A binding site built mostly from loops poses a mixed chemical problem: small nonpolar patches, which are best shielded from water, lie among charged side chains and exposed backbone groups, which need polar partners. The site here belonged to a bacterial dinitrogenase iron-molybdenum cofactor biosynthesis domain-containing protein, and the binder was a helical miniprotein of 94 residues.

Target sequence: MKVAIPVWENRISPVFDTTAHILQAEIIDKMLAKKEMLSLESLTIYQRIELLDNLGIDIFICGGITRPLLDSIRNKNIKTIPYVCGNVDKILSALCDGEDIKSLFSMPGNSNKEDG

Starting binder: DKRLEKLLDLFEKIMLEDASPNFKEFKAEFKELAKKNSAIFSALFKILNSYDLETPEGVKKFFSAVKKKVRSSKYYEEYFLVIASILGLFLKNQ

Predicted starting complex, target first:
């Protein structure tokens, strides 16, 4: 399973649209097998979407994101969990343990148990 | 505390650079957060209502006031969560 998480100062980035860095992680048999930090600083919105698609991301976990960008990522058949806040290492550990990210890390008032 | 001011600077830049921001839905949803959540949400909503976010000067004054409030507090993690949530709410409505 390949996971992408926008990162800012050891936290999930509060906004994807302008974030500078994204973590790519690969989870195999409930264990973190690989992780790599990638730069987004020179990429347009379209290039960010294409990067996620080209990396073969299965799950995208992010904080704040505009609706059009969220929809565009979902149209690439990438499962997306938006409006998450927290420490990146704790989110990765929860993923490895098969825990529900929405229940554990959703932003107050942006918790979305329906479609978002 | 440096992370929190960087977050506020980022949020301010996002608001100022938005060509056609939707503040009506953002304010309505923020009002609901202020009713149902911590005193920090309520305090920041009060500050928001003191300024005209439809103007760049109002946006700058809002963020200046929030920075002042943050600098007088030791609740940095709570403020970070609240401000990140408000930023997410703003973006959700764009």
């Amino acid at each position: 399973m390949k996971v992408a998480i926008p990162v800012w100062e050891n936290r999930i980035s509060p906004v994807f649209d302008t974030t500078a860095h994204i973590l790519q992680a690969e989870i195999i048999d409930k264990m973190l097998a690989k992780k790599e930090m990638l730069s987004l600083e020179s990429l347009t919105i379209y290039q960010r979407i294409e990067l996620l698609d080209n990396l073969g991301i299965d799950i995208f976990i992010c904080g704040g994101i505009t609706r059009p960008l969220l929809d565009s990522i979902r149209n690439k058949n990438i499962k997306t969990i938006p409006y998450v806040c927290g420490n990146v290492d704790k989110i990765l550990s929860a993923l490895c343990d098969g825990e529900d990210i929405k229940s554990l890390f959703s932003m107050p008032g942006n918790s979305n148990k329906e479609d978002g | 505390d440096k992370r929190l001011e960087k977050l506020l600077d980022l949020f301010e830049k996002i608001m100022l650079e938005d060509a056609s921001p939707n503040f009506k839905e953002f304010k309505a949803e923020f009002k609901e957060l202020a009713k149902k959540n911590s005193a920090i949400f309520s305090a920041l909503f009060k500050i928001l209502n003191s300024y005209d976010l439809e103007t760049p000067e109002g946006v700058k004054k809002f963020f200046s006031a929030v920075k002042k409030k943050v600098r007088s507090s030791k609740y940095y993690e709570e403020y970070f969560l609240v401000i990140a949530s408000i930023l997410g709410l703003f973006l959700k409505n764009q």

Nothing was measured: all structures were modelled, and the effect of each replacement was inferred from a computed assessment of the interface.

At the start, the binder's helix 1 lay against target W8, E9, P14 and V15, while helix 5 reached from target R11 to Y83 and P108. Each mutant was made from the working design, the best sequence so far, and compared with it.

## Mutant 1: L87P

The binder with L87P was predicted to fall far short of the working design. L87, in helix 5, had packed against target P14, and with proline no reliable complex could be modelled. Proline lacks an amide hydrogen and bends helices, so the damage probably extended beyond that contact.

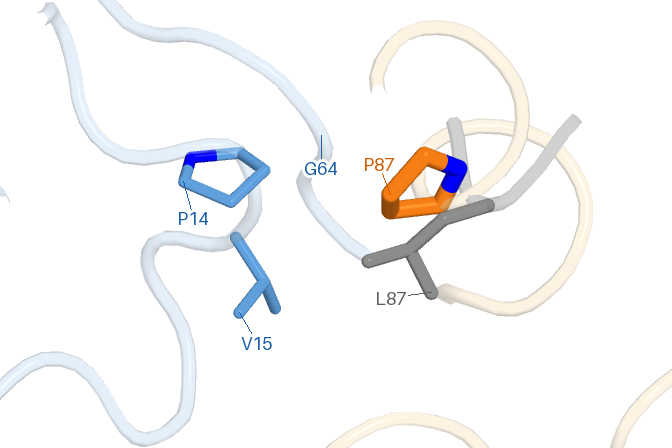
L87P near target P14, V15 and G64, with the mutant laid onto the earlier pose (old side chain gray, new one orange, target residues blue). Dashes in these pictures mark polar contacts in a single prediction; only those that persist from model to model count as bonds in the text.

## Mutant 2: K92M

With K92M, the expected result was essentially no change in binding. K92, in helix 5, had rested on target Y83, close to the like charge of target R67. Methionine kept the packing and removed the charge, and binder S85 gained a hydrogen bond to the backbone of target P108. Any relief from repulsion apparently counted for little, and lysine stayed.

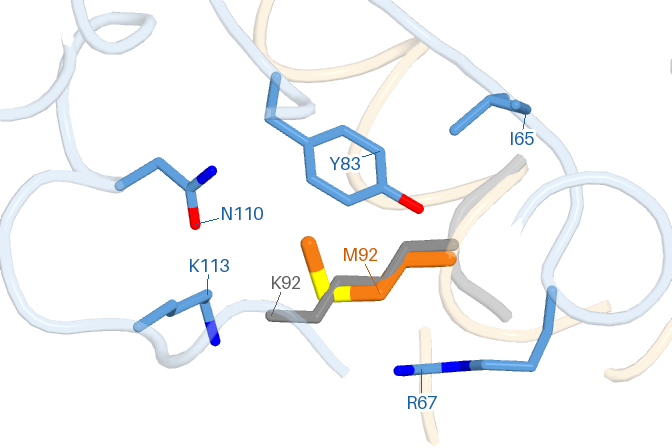
K92M beside target R67, Y83 and N110.

## Mutant 3: S85L

Under S85L, the predicted interaction was strongly disfavoured. S85, in helix 5, had only grazed target M107, P108 and N110, and the leucine mutant had no dependable pose. The larger, branched side chain probably found no room against this loop.

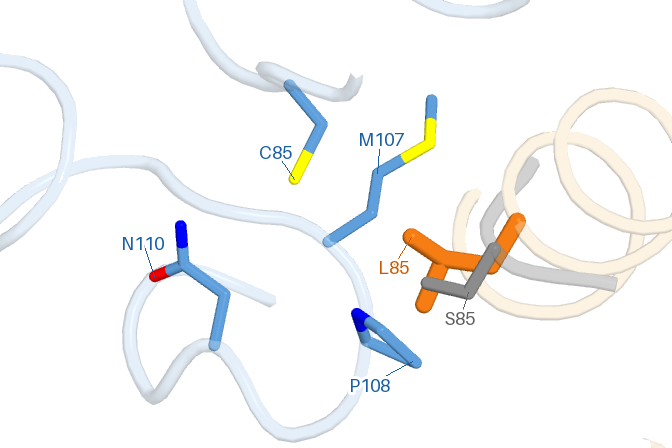
S85L beside target M107, P108 and N110.

## Mutant 4: K6I and F41W

K6I with F41W yielded a binder predicted to grip less firmly. K6, in helix 1, had packed on target W8 and formed a salt bridge with target E9; F41, in helix 3, had covered target P108. The mutant could not be placed with confidence. Lost charge pairing or tryptophan's bulk might have been responsible, but the effects could not be separated.

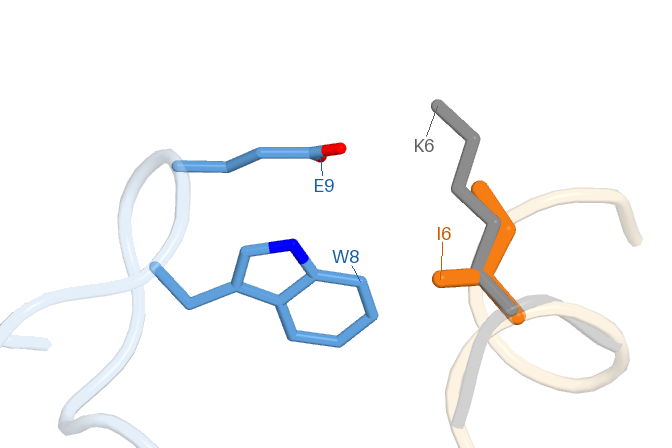
K6I beside target W8 and E9.

## Mutant 5: K92R

The binder with K92R was predicted to outbind the working design, and replaced it. Arginine still packed on target Y83 and, in this model, avoided target R67. Methionine had also escaped that repulsion without benefit, so the contacts did not fully explain the gain.

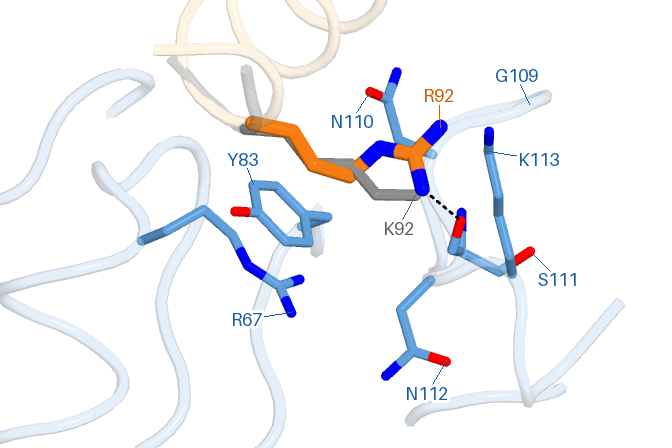
K92R beside target R67, Y83 and N110.

## Mutant 6: N22K

Introducing N22K brought a predicted loss of binding. Neither asparagine nor lysine at this binder loop position made lasting contact with the target, so the interface offered no explanation. Asparagine was retained.

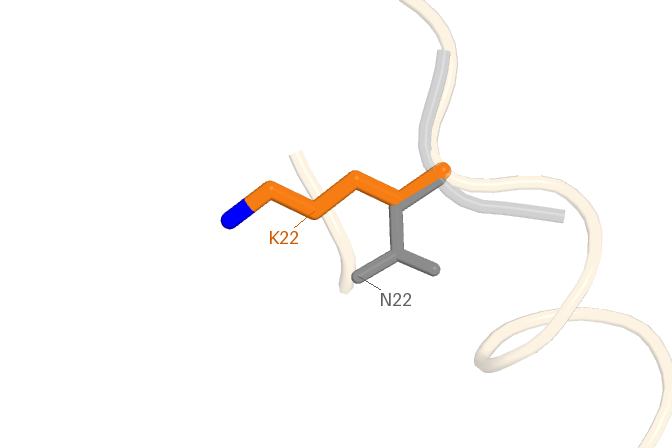
N22K, with no target residue near enough to be drawn.

## Mutant 7: L89F

With L89F, the modelled interaction was heavily disfavoured. L89, in helix 5, had brushed target N110, whereas phenylalanine brushed target P108 instead. The rigid ring gained no real packing and may have been too bulky for this spot.

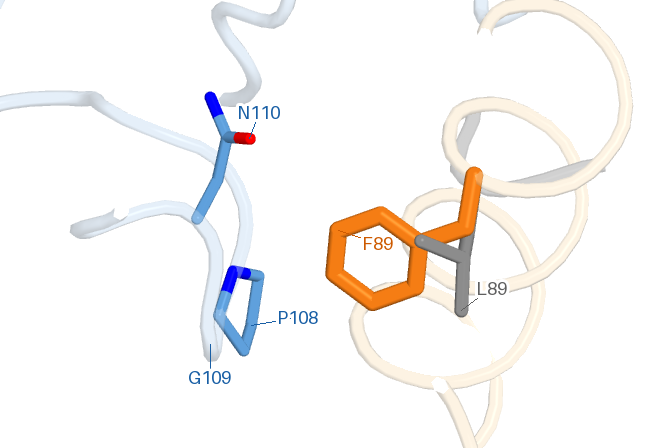
L89F beside target P108, G109 and N110.

## Mutant 8: A19R

A19R gave a binder expected to hold the target more firmly, and it was carried forward. Neither side chain at this binder loop position touched the target consistently. An effect on the loop's shape or the overall charge was conceivable, but no contact accounted for the result.

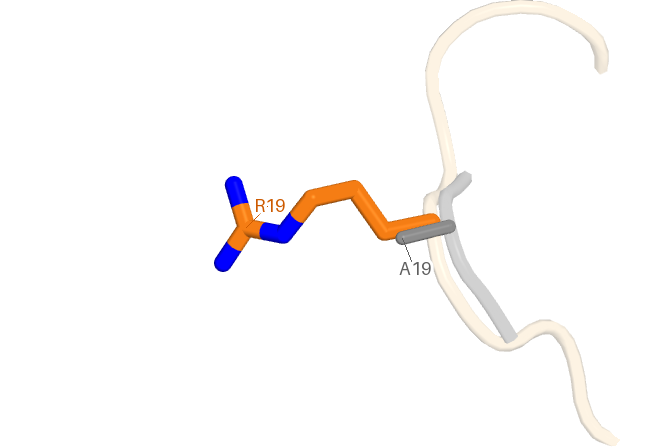
A19R, with no target residue near enough to be drawn.

## Mutant 9: R3K and L33V

The binder with R3K and L33V was predicted to surpass the working design, and both replacements were kept. R3, in helix 1, had formed a salt bridge with target E9 but lay near the positive target R11. Lysine lost the bridge and the repulsion, still packed on E9, and hydrogen-bonded to its backbone. In helix 2, L33 had skimmed target P108 and G109, and valine skimmed only G109. Binder S85 also gained packing and a hydrogen bond with P108. Neither replacement could be credited alone.

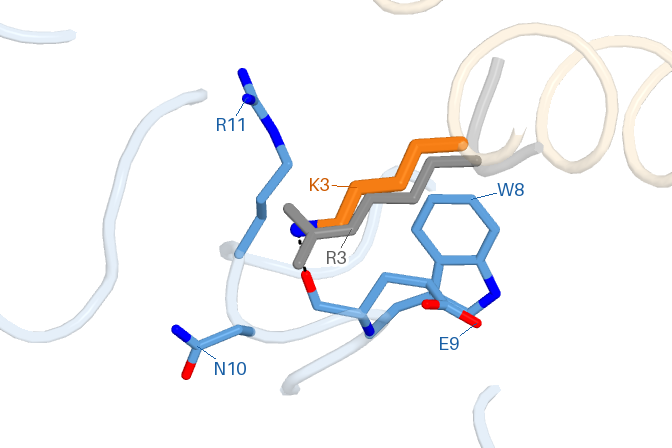
R3K beside target W8, E9 and R11.

## Mutant 10: A84E

Adding A84E improved predicted binding, and this mutant became the working design. A84, in helix 5, had scarcely reached target M107, whereas glutamate formed a salt bridge with target R11. Binder E77 gave up its own bridge to R11, binder L81 lost packing on target C85 and P108, and binder K3 gained packing on target W8. Position 84 thus seemed the better place from which to pair with the arginine.

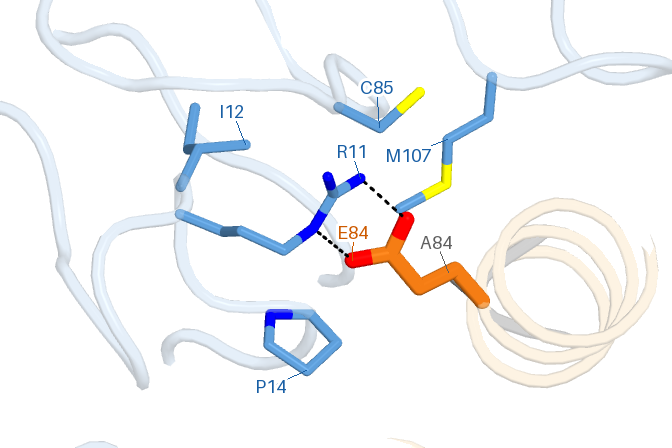
A84E beside target R11, P14 and M107.

## Mutant 11: L91V

Under L91V, the computed interaction was disfavoured. L91, in helix 5, had packed against target V15, G64, I65 and T66. Valine reached the same residues, but binder L10 lost contact with V15, binder V33 with target G109, and binder R92 with target R67 through a backbone hydrogen bond. The shorter side chain probably altered how the binder was seated.

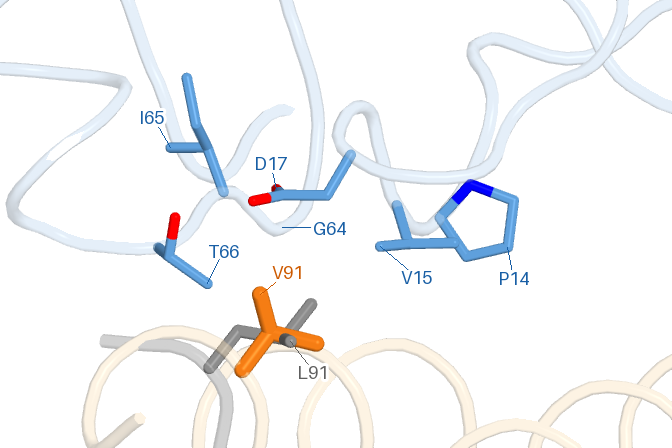
L91V beside target V15, G64, I65 and T66.

## Mutant 12: N22K and L91V

Combining N22K and L91V yielded a weaker predicted grip. K22 again stayed clear of the target, and V91 now missed target G64. Binder L10 lost its packing on target V15, and binder F80 on target W8. Each replacement had been unfavourable alone, and pairing them brought no rescue.

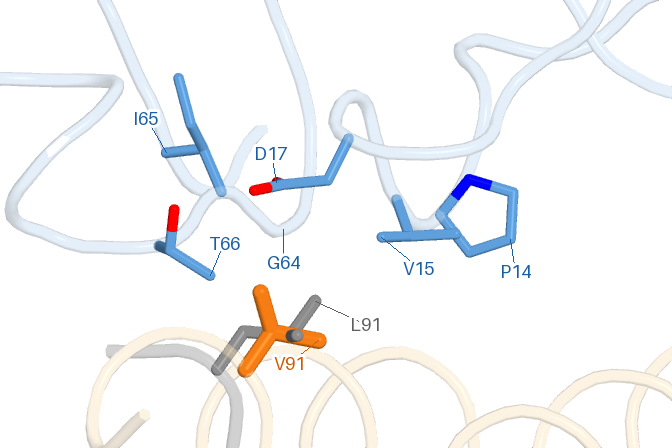
L91V in the double mutant, beside target V15, G64, I65 and T66.

## Mutant 13: F41L and L81D

The binder with F41L and L81D was predicted to underperform the working design by a wide margin. Leucine at 41 lost phenylalanine's contact with target P108. L81, in helix 5, had lightly touched target R11, C85 and P108, and aspartate formed a salt bridge with R11. That bridge did not offset the cost, which may have come from uncovering P108, from putting charge in a nonpolar setting, or both.

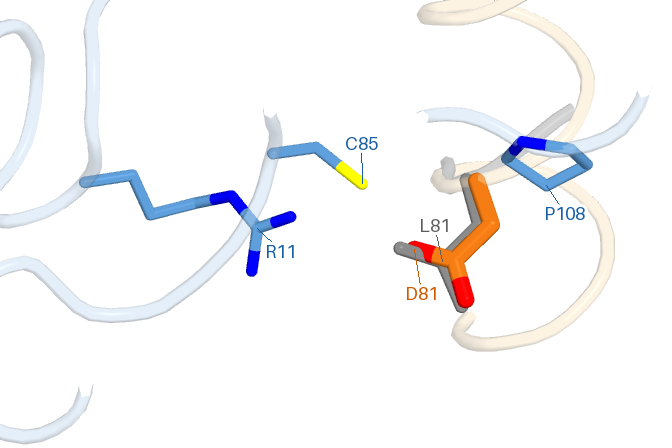
L81D beside target R11, C85 and P108.

## Mutant 14: L7K

Taking on L7K meant a large predicted loss of binding. L7, in helix 1, had packed on target P14, and lysine left no trustworthy pose. The proline ring offers nothing to compensate a charge removed from water, which probably explained the preference for leucine.

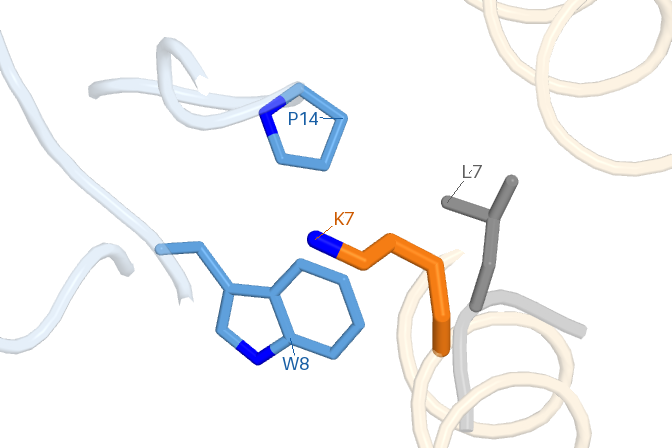
L7K beside target W8 and P14.

## Mutant 15: L89V

Under L89V, the predicted interaction was essentially unaffected, and leucine stayed. L89 had by now come to pack on target N110, while valine made no steady contact. Taken with L89F, this suggested that the position tolerated shrinking much better than added bulk.

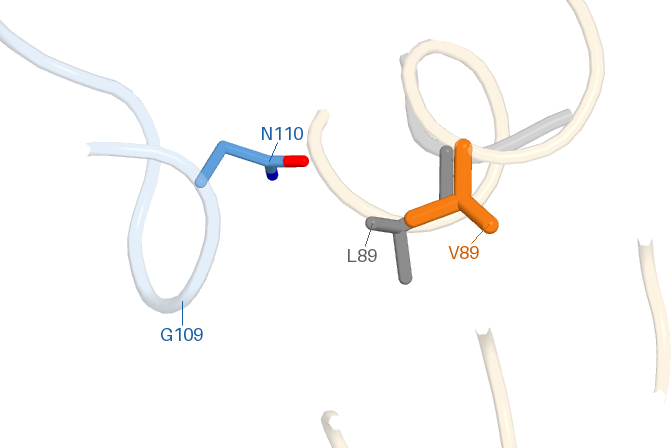
L89V beside target G109 and N110.

## Mutant 16: S85A

S85A produced a binder expected to grip about as firmly, so serine remained. S85 had hydrogen-bonded to the backbone of target P108 and to target N110; alanine kept only the packing on P108. Since leucine had fared so poorly here, small size appeared to matter more than the hydroxyl.

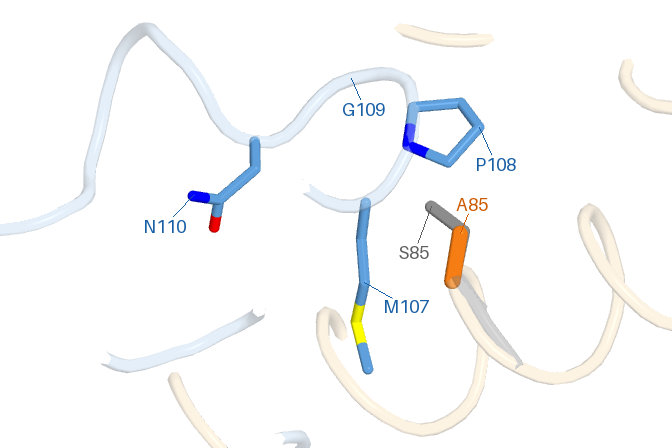
S85A beside target P108, G109 and N110.

## Mutant 17: R92A

The binder with R92A was predicted roughly to match the working design, which kept its arginine. R92 now packed on target Y83, hydrogen-bonded to target N110 and made a backbone hydrogen bond with target R67, whose charge again lay close. Alanine kept only the Y83 contact. Lost bonds and lost repulsion may have cancelled; either way, arginine seemed dispensable in this background despite its earlier gain.

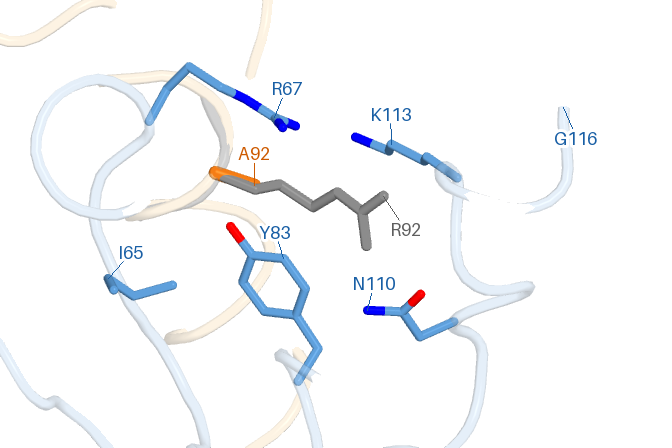
R92A beside target R67, Y83 and N110.

## Mutant 18: F26H and F63H

With F26H and F63H, the predicted result was a severe loss of binding. Neither phenylalanine, in helices 2 and 4 respectively, had been in steady contact with the target. The mutant adopted a different pose, with H63 packing on and hydrogen-bonding to target T18 and H26 still out of contact. The polar rings may have disturbed the binder's core, though neither was tested alone.

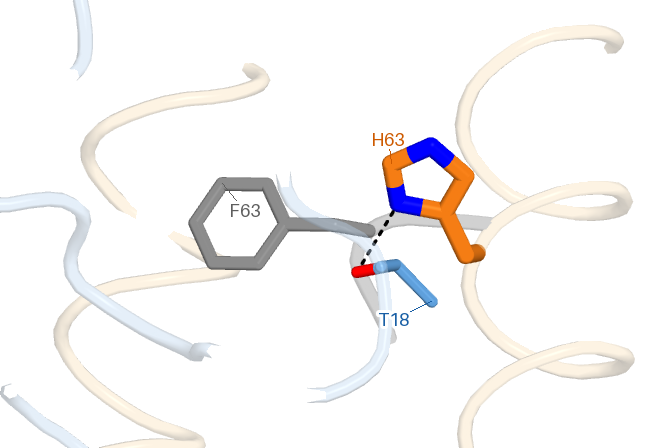
F63H beside target T18, with the old binder laid onto the new pose.

## Mutant 19: K3Q

Under K3Q, the modelled interaction was about the same, and lysine was kept. Glutamine lost the packing on target E9 but preserved the hydrogen bond to its backbone and the contact with target W8. A positive charge therefore seemed unnecessary at this position.

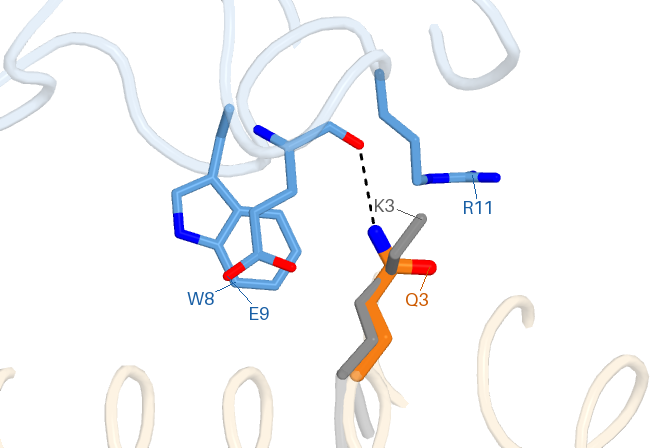
K3Q beside target W8, E9 and R11.

## What the target asked of a binder

The best design was mutant 10, which carried R3K, A19R, L33V, A84E and K92R. It was predicted to bind far better than the starting binder, with a confidently modelled interface.

Final binder: DKKLEKLLDLFEKIMLEDRSPNFKEFKAEFKEVAKKNSAIFSALFKILNSYDLETPEGVKKFFSAVKKKVRSSKYYEEYFLVIESILGLFLRNQ

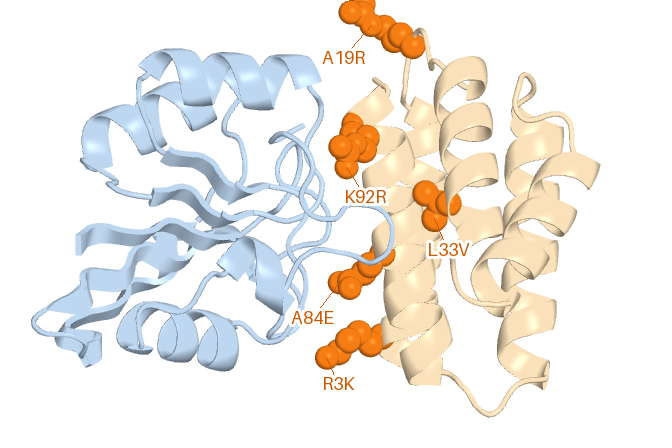
The final complex, with the target in pale blue, the binder in pale orange and the side chains that differ from the start as orange spheres.

The predictions favoured a nonpolar centre: binder L7 and L87 on target P14, and binder L91 against target V15 and G64 to T66. Binder L10 and I14 also covered V15, and binder F80 lay on target W8 and R11, though none of these three was varied. Around this centre, the models favoured glutamate at binder position 84, paired with R11. Binder K6 on target E9 and binder F41 on target P108 were retained, but were tested only in double mutants.

Along the target loop from P108 to N110, the predictions called for a small residue at binder position 85 and a modest aliphatic one at 89. Positions 3 and 92 were more forgiving. They warned against proline within helix 5, charge against target P14, bulk at 85 or 89, and shortening L91. Away from the interface, they favoured R19 and N22 for reasons the contacts did not reveal, and disfavoured exchanging F26 and F63 together for histidine.